Interviewer: What is the target, and where is its site?

Designer: It is a DUF4280 domain-containing protein from Eubacteriales. The site consists mostly of loops, with some neighbouring strand residues.

Interviewer: The target sequence is: MEKNIRDGAIIYCTLGTCKSKLIIPKEKNARINGEGQAVISDNVVGVNITNFCSCTRSSPPIPCTPLIILKWQLADKKHKIEGELAILDKCILPCLNGGIIKIEKSGQIKE

The starting nanobody, numbered sequentially along its chain, is: QVQLVESGGGLVQAGGSLRLSCAASGRTSGIKAMGWFRQAPGKERESVAAISVRLGFPHYADSVKGRFTISRDNSKNTVYLQMNSLKPEDTAVYYCAAFARIPRDLYGYESYWGQGTQVTVSS

Modelled complex:
Amino acid sequence: MEKNIRDGAIIYCTLGTCKSKLIIPKEKNARINGEGQAVISDNVVGVNITNFCSCTRSSPPIPCTPLIILKWQLADKKHKIEGELAILDKCILPCLNGGIIKIEKSGQIKE
Amino acid sequence: QVQLVESGGGLVQAGGSLRLSCAASGRTSGIKAMGWFRQAPGKERESVAAISVRLGFPHYADSVKGRFTISRDNSKNTVYLQMNSLKPEDTAVYYCAAFARIPRDLYGYESYWGQGTQVTVSS
Repeated sequence: MEKNIRDGAIIYCTLGTCKSKLIIPKEKNARINGEGQAVISDNVVGVNITNFCSCTRSSPPIPCTPLIILKWQLADKKHKIEGELAILDKCILPCLNGGIIKIEKSGQIKE
Repeated sequence: QVQLVESGGGLVQAGGSLRLSCAASGRTSGIKAMGWFRQAPGKERESVAAISVRLGFPHYADSVKGRFTISRDNSKNTVYLQMNSLKPEDTAVYYCAAFARIPRDLYGYESYWGQGTQVTVSS
């Protein structure tokens, strides 16, 4: 079952050395469902995404410096929030330094 | 400090192909990625494809996967967008963009944009 993604979802990068949280600021999504729901434009480093500690594209690992230009991919075109596609647990976010950001936990309470 | 020049747009029938080119000049050494974006009348600008300068990994919006190919000339700061199986829905102004690190900002990128090239796909 594909799940909608909420504020506080656990995300990871395939080359990262730690997990991180997806952050959905309250003022951005306060009124959609009464809870912070993630959409494909929630891809901004320093707002929605911080880093994944170190990047294993080199040995030894170097600091993670996410380079994110595209929106979240693999969204279902029929699932929208305020006209923008919702993020689902199958969605991915490419980092142009080589890693793929994926969702481990949806942020829903029943995880 | 970075200039981008697009070429290759035009009018084409549905099912046809076009190849867009974008040459970067100026202070190009800081560019980490280049990409193509498009904007149709009355719609927001959307990302179409992007490629990292160092690693060469291409990435595509879902709407163009399998039809569009982004590539980069290793010896030049030039990127291409091969557009096949064009549909009327692909009609838009296509913009080339380049993204460079902001010095002393761990996460910041500065964007540079071309003037855009019109692609019109007739039925």

Designer: Structures and outcomes alike are computed, not measured, with each change judged from the modelled interface.

Interviewer: With I51W, S52Y, Y107F and Y109H in the binder, is predicted binding tightened or loosened?

Designer: Greatly loosened, by the look of the prediction. In the parent, Ser52 rests against target Leu96 and Tyr109 against target Leu67, while Ile51 and Tyr107 only graze the site. The variant has no reliable placement, perhaps because two new rings crowd CDR2.

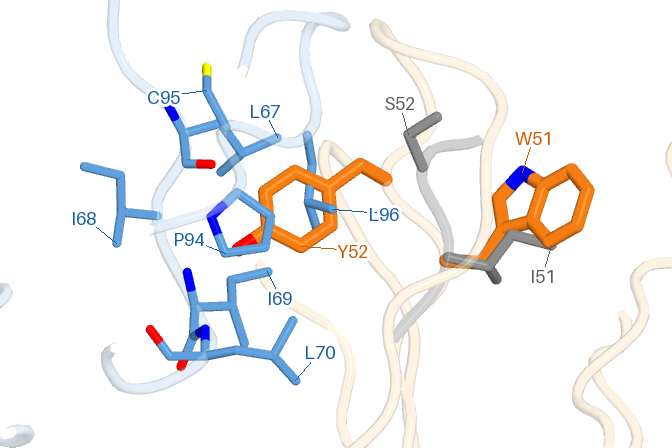
S52Y and I51W on the parent's pose near target Ile69 and Leu96, with old side chains gray, new ones orange and target residues blue. Each close-up shows one of several predicted models, with close polar atoms joined by dashes; the discussion ignores those that don't recur across predictions.

Interviewer: Tell me what A33L, A50L, L55N and R101Q do to modelled affinity.

Designer: They lower it sharply in the model, leaving no trustworthy pose. Binder Ala50 fits against target Ile69 and Leu96, which binder Ala33 also brushes. Leucines may be too bulky there, though any of the four changes could be responsible.

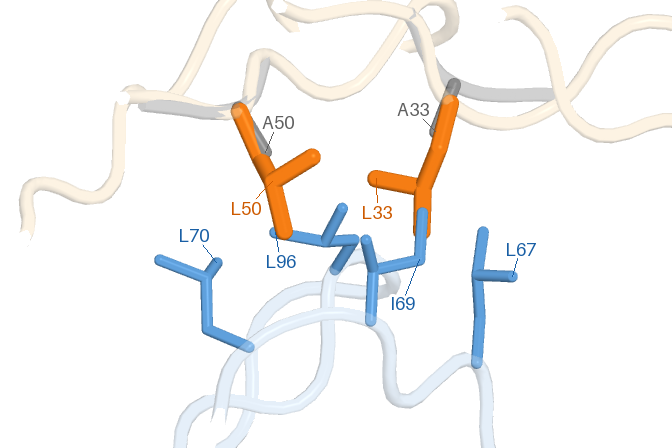
A50L and A33L on the parent's pose, near target Leu67, Ile69 and Leu96.

Interviewer: In your opinion, do K32M, A33L, R101S and Y109E push predicted affinity up or down?

Designer: Far down, the prediction says, and the placement becomes uncertain. The first three positions have only glancing contacts in the parent, but Tyr109 lies against target Leu67. A charged glutamate probably suits that hydrophobic neighbour poorly.

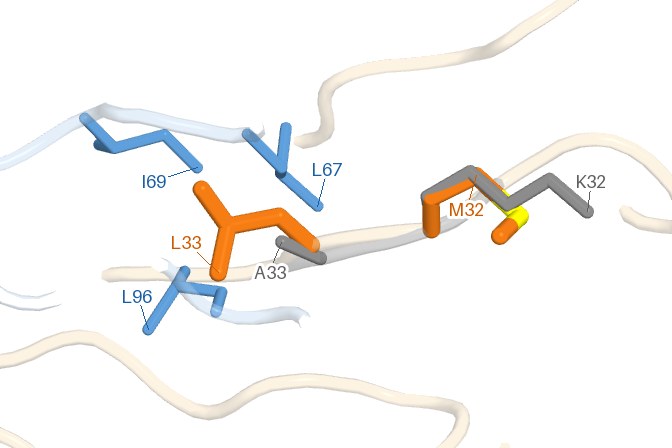
A33L and K32M on the parent's pose, near target Leu67, Ile69 and Leu96.

Interviewer: With S52E and L106R, is computed binding tighter or looser?

Designer: Much looser, as computed, with no dependable pose. The parent's Ser52 meets target Leu96, and its Leu106 meets target Thr65. Both replacements are longer and charged, and partly burying a charge may be costly.

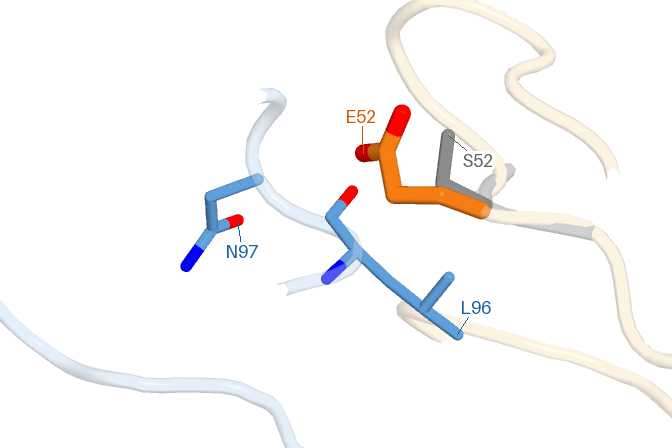
S52E on the parent's pose, beside target Leu96 and Asn97.

Interviewer: What do M34V and I102N do to expected affinity?

Designer: They are predicted to raise it, and this becomes the parent. Neither position steadily touches the target before or after. Elsewhere, the backbone of binder Tyr60 gains a hydrogen bond to target Gln73, binder Phe99 reaches target Leu67, and binder Tyr109 settles against target Thr65. The pair may act indirectly by adjusting the loops.

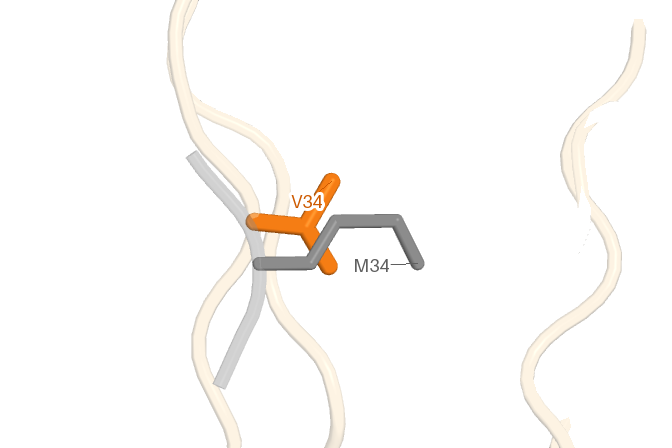
M34V, with no target residue near enough to draw.

Interviewer: Do L55V and F99N move modelled affinity up or down?

Designer: Steeply down in the model, with no credible placement. Binder Leu55 only skims the site, but binder Phe99 covers target Leu67 and Ile69. A small, polar asparagine probably cannot replace that ring's hydrophobic surface.

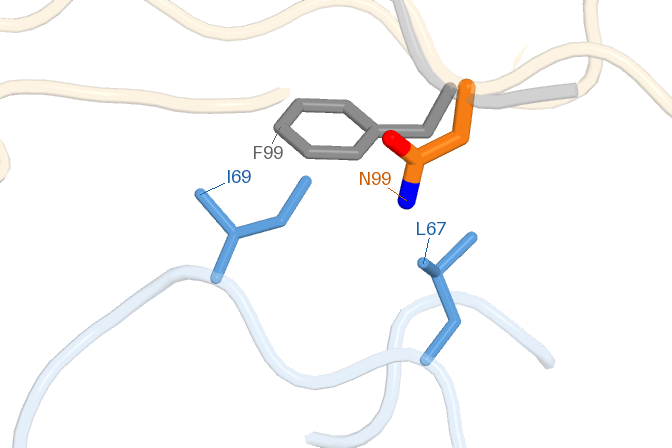
F99N on the parent's pose, beside target Leu67 and Ile69.

Interviewer: With L55M and Y109L, is predicted binding tightened or loosened?

Designer: Loosened, going by the prediction. Binder Tyr109 hydrogen-bonds to target Thr65 and Asn97, whereas leucine keeps only the packing against target Leu67. Position 55 stays marginal. Contacts shift elsewhere too: binder Lys32 gains target Leu67, while binder Ser47 loses target Ile69. The gains apparently cannot offset the missing hydrogen bonds.

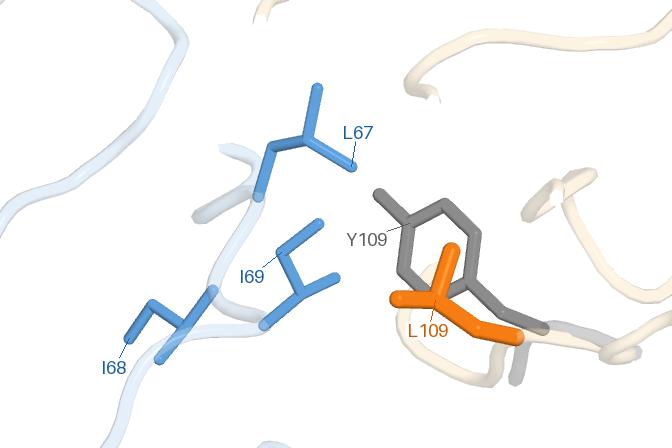
Y109L near target Leu67 and Ile69, with the parent laid onto the new pose.

Interviewer: Tell me what I51M and L55F do to computed affinity.

Designer: They lower it, as computed. Position 51 still grazes target Leu96. Binder Phe55 now leans on target Arg57 and Asn97, and binder Ala50 gains target Leu70, but binder Asp62 loses its packing with target Gln73. These contacts do not clearly explain the decline.

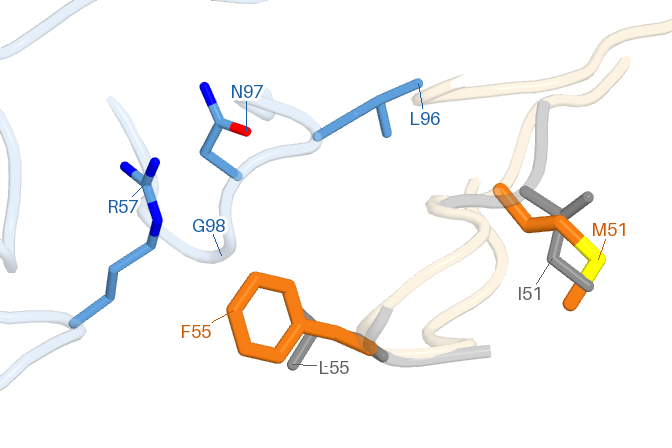
L55F and I51M near target Arg57, Leu96 and Asn97.

Interviewer: I'd welcome your view on which way A33S, R54Y, L55D and Y109F push predicted affinity.

Designer: Far down, in the prediction, with no settled pose. Phenylalanine lacks the hydroxyl that binder Tyr109 offers target Thr65 and Asn97. Serine also adds polarity where binder Ala33 meets target Leu67 and Leu96. Either could matter, but this round isolates neither.

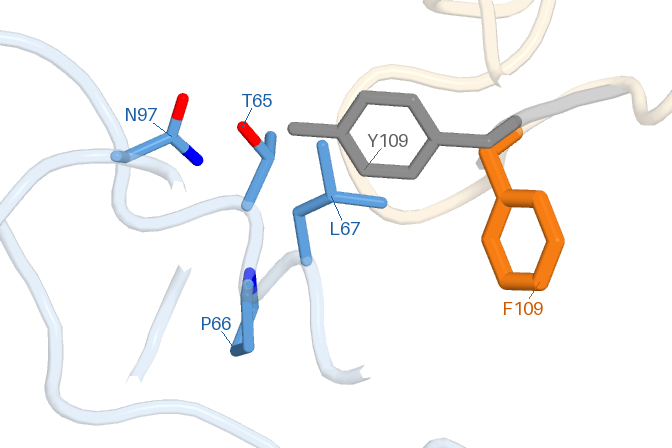
Y109F on the parent's pose, near target Thr65, Leu67 and Asn97.

Interviewer: With S52T and R54E, does modelled binding tighten or loosen?

Designer: It loosens greatly in the model, and the pose is unreliable. Binder Arg54 has no steady contact in this parent, while Ser52 sits against target Leu96. Even threonine's extra methyl may be unwelcome, though the charge reversal could also contribute.

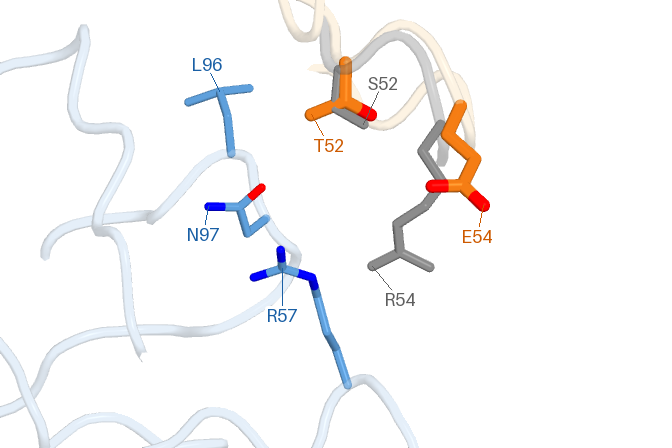
S52T and R54E on the parent's pose, near target Arg57, Leu96 and Asn97.

Interviewer: What does S29G do to expected affinity?

Designer: It is predicted to leave it about unchanged, so the parent stays. Neither serine nor glycine at this CDR1 position holds a contact with the target.

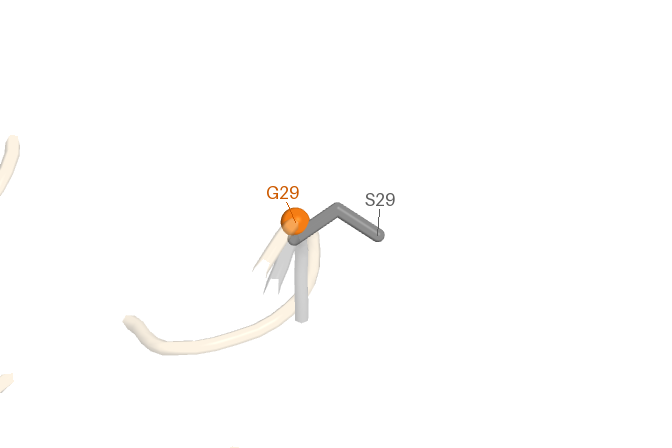
S29G, with no target residue within drawing range.

Interviewer: Does L106P push computed affinity up or down?

Designer: Up, as computed, and it is carried forward. Leucine and proline both just brush target Thr65, so contacts offer no explanation. Proline restricts the backbone and may steady CDR3 in a useful shape.

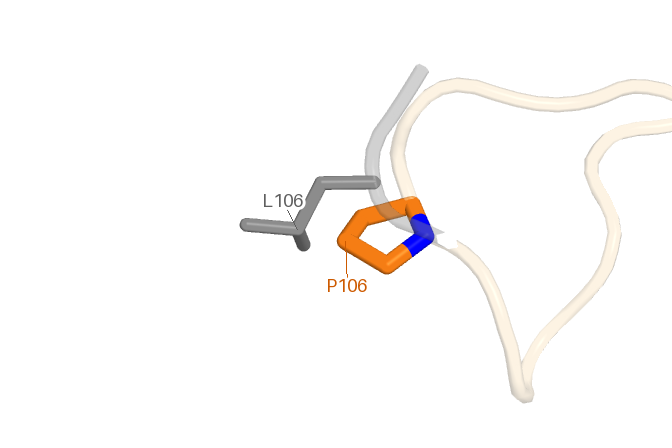
L106P, with no target residue close enough to show.

Interviewer: With A50K and R54Y, is predicted binding tightened or loosened?

Designer: Greatly loosened, the model suggests, with no convincing placement. In this parent Arg54 lies near target Arg57, so replacing it might ease repulsion. But binder Ala50 nestles against target Ile69 and Leu96, where a long, charged lysine probably fits badly.

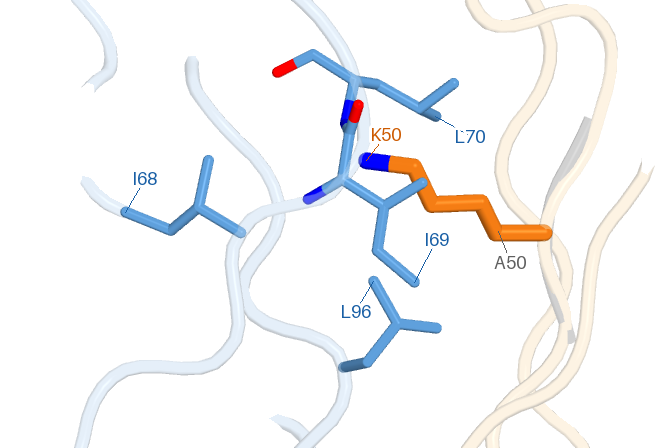
A50K on the parent's pose, near target Ile69, Leu70 and Leu96.

Interviewer: Tell me what V53W, F99Y, A100E and S111A do to modelled affinity.

Designer: They raise it in the model, and all four join the parent. Binder Tyr99 keeps the ring against target Leu67 and Ile69, and the other three positions have no steady contact before or after. The like-charge approach of binder Arg54 to target Arg57 disappears. That may help, but no single change can take the credit.

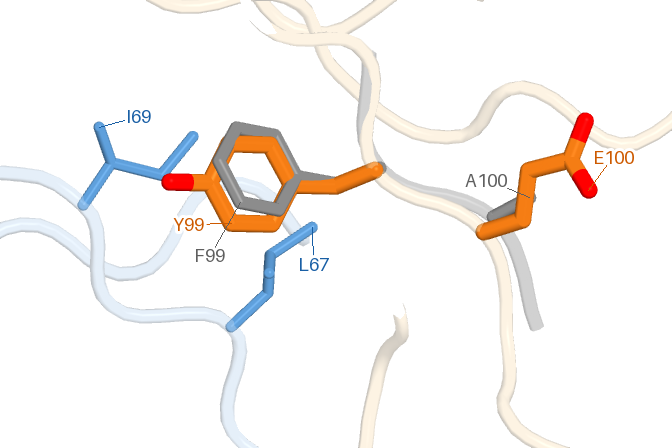
F99Y and A100E, with target Leu67 and Ile69.

Interviewer: Would you expect S52W and P106T to send affinity up or down?

Designer: Far down, by the prediction, leaving the pose in doubt. Tryptophan may overfill the space where binder Ser52 meets target Leu96. Threonine also removes the backbone restraint of binder Pro106, which only grazes target Thr65.

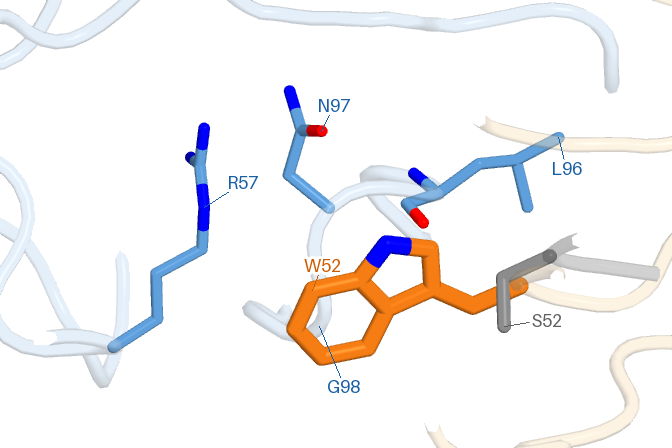
S52W near target Arg57, Leu96 and Asn97.

Interviewer: With D105N, is computed binding tighter or looser?

Designer: Looser, as computed. Neither residue steadily touches the target, so the contacts give no reason. The two are similar in size, which suggests the negative charge matters, perhaps to the shape of CDR3.

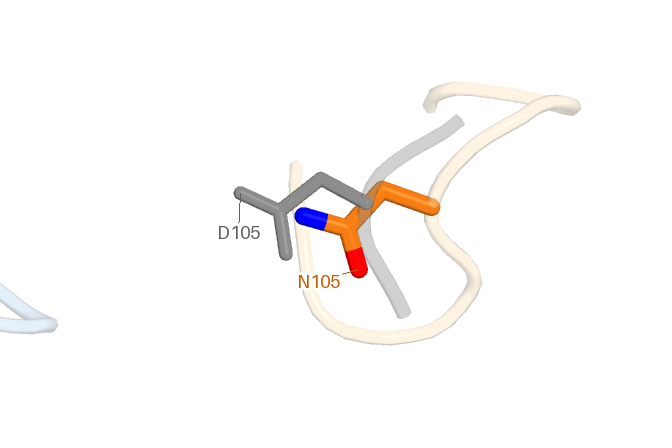
D105N, with no target residue near enough to appear.

Interviewer: What do A33T, G35A, R101Y and Y107V do to expected affinity?

Designer: They are predicted to lower it sharply, and no reliable pose emerges. In the parent, Ala33 meets target Leu96, Arg101 rests on target Thr65, and Gly35 and Tyr107 touch the site lightly. Added bulk in CDR1 may crowd the interface, though the CDR3 changes could matter as much.

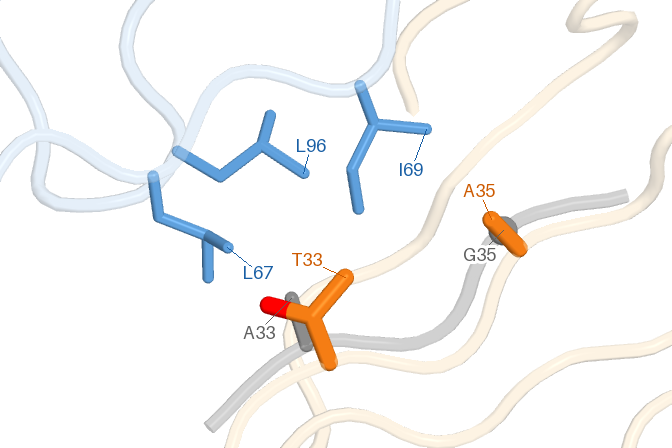
A33T and G35A near target Leu67, Ile69 and Leu96.

Interviewer: Which design comes out best?

Designer: The one carrying M34V, V53W, F99Y, A100E, I102N, L106P and S111A. It is predicted to bind far better than the start, with a confidently modelled interface.

Its sequence is: QVQLVESGGGLVQAGGSLRLSCAASGRTSGIKAVGWFRQAPGKERESVAAISWRLGFPHYADSVKGRFTISRDNSKNTVYLQMNSLKPEDTAVYYCAAYERNPRDPYGYEAYWGQGTQVTVSS

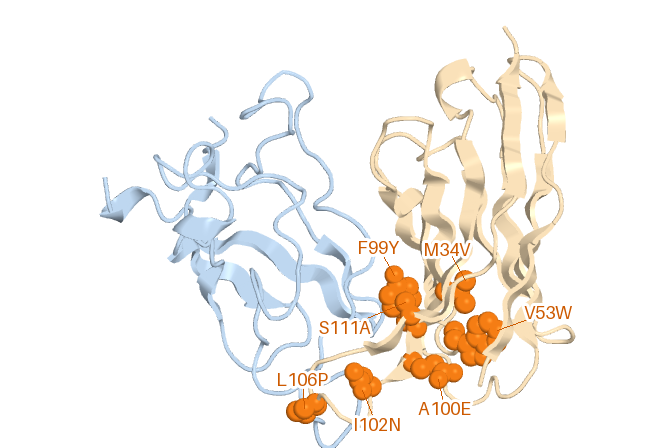
The final complex, with the target pale blue, the binder pale orange and side chains that differ from the start as orange spheres.

Interviewer: So what does this target want from a binder?

Designer: The predictions favor a close fit over target Leu67, Ile69 and Leu96. The binder supplies small residues at Ala33, Ala50 and Ser52, and rings at Phe37, His59 and position 99. Around them, binder Tyr109 hydrogen-bonds to target Thr65 and Asn97, while binder Ser47 and Asp62 bond to the backbones of target Ile69 and Leu74, respectively.

They also favor keeping the binder's Leu55, Arg101 and Asp105, with proline at 106. They disfavor bulk or charge at the small positions, losing the ring at 99, and replacing Tyr109, although those warnings all come from combined changes.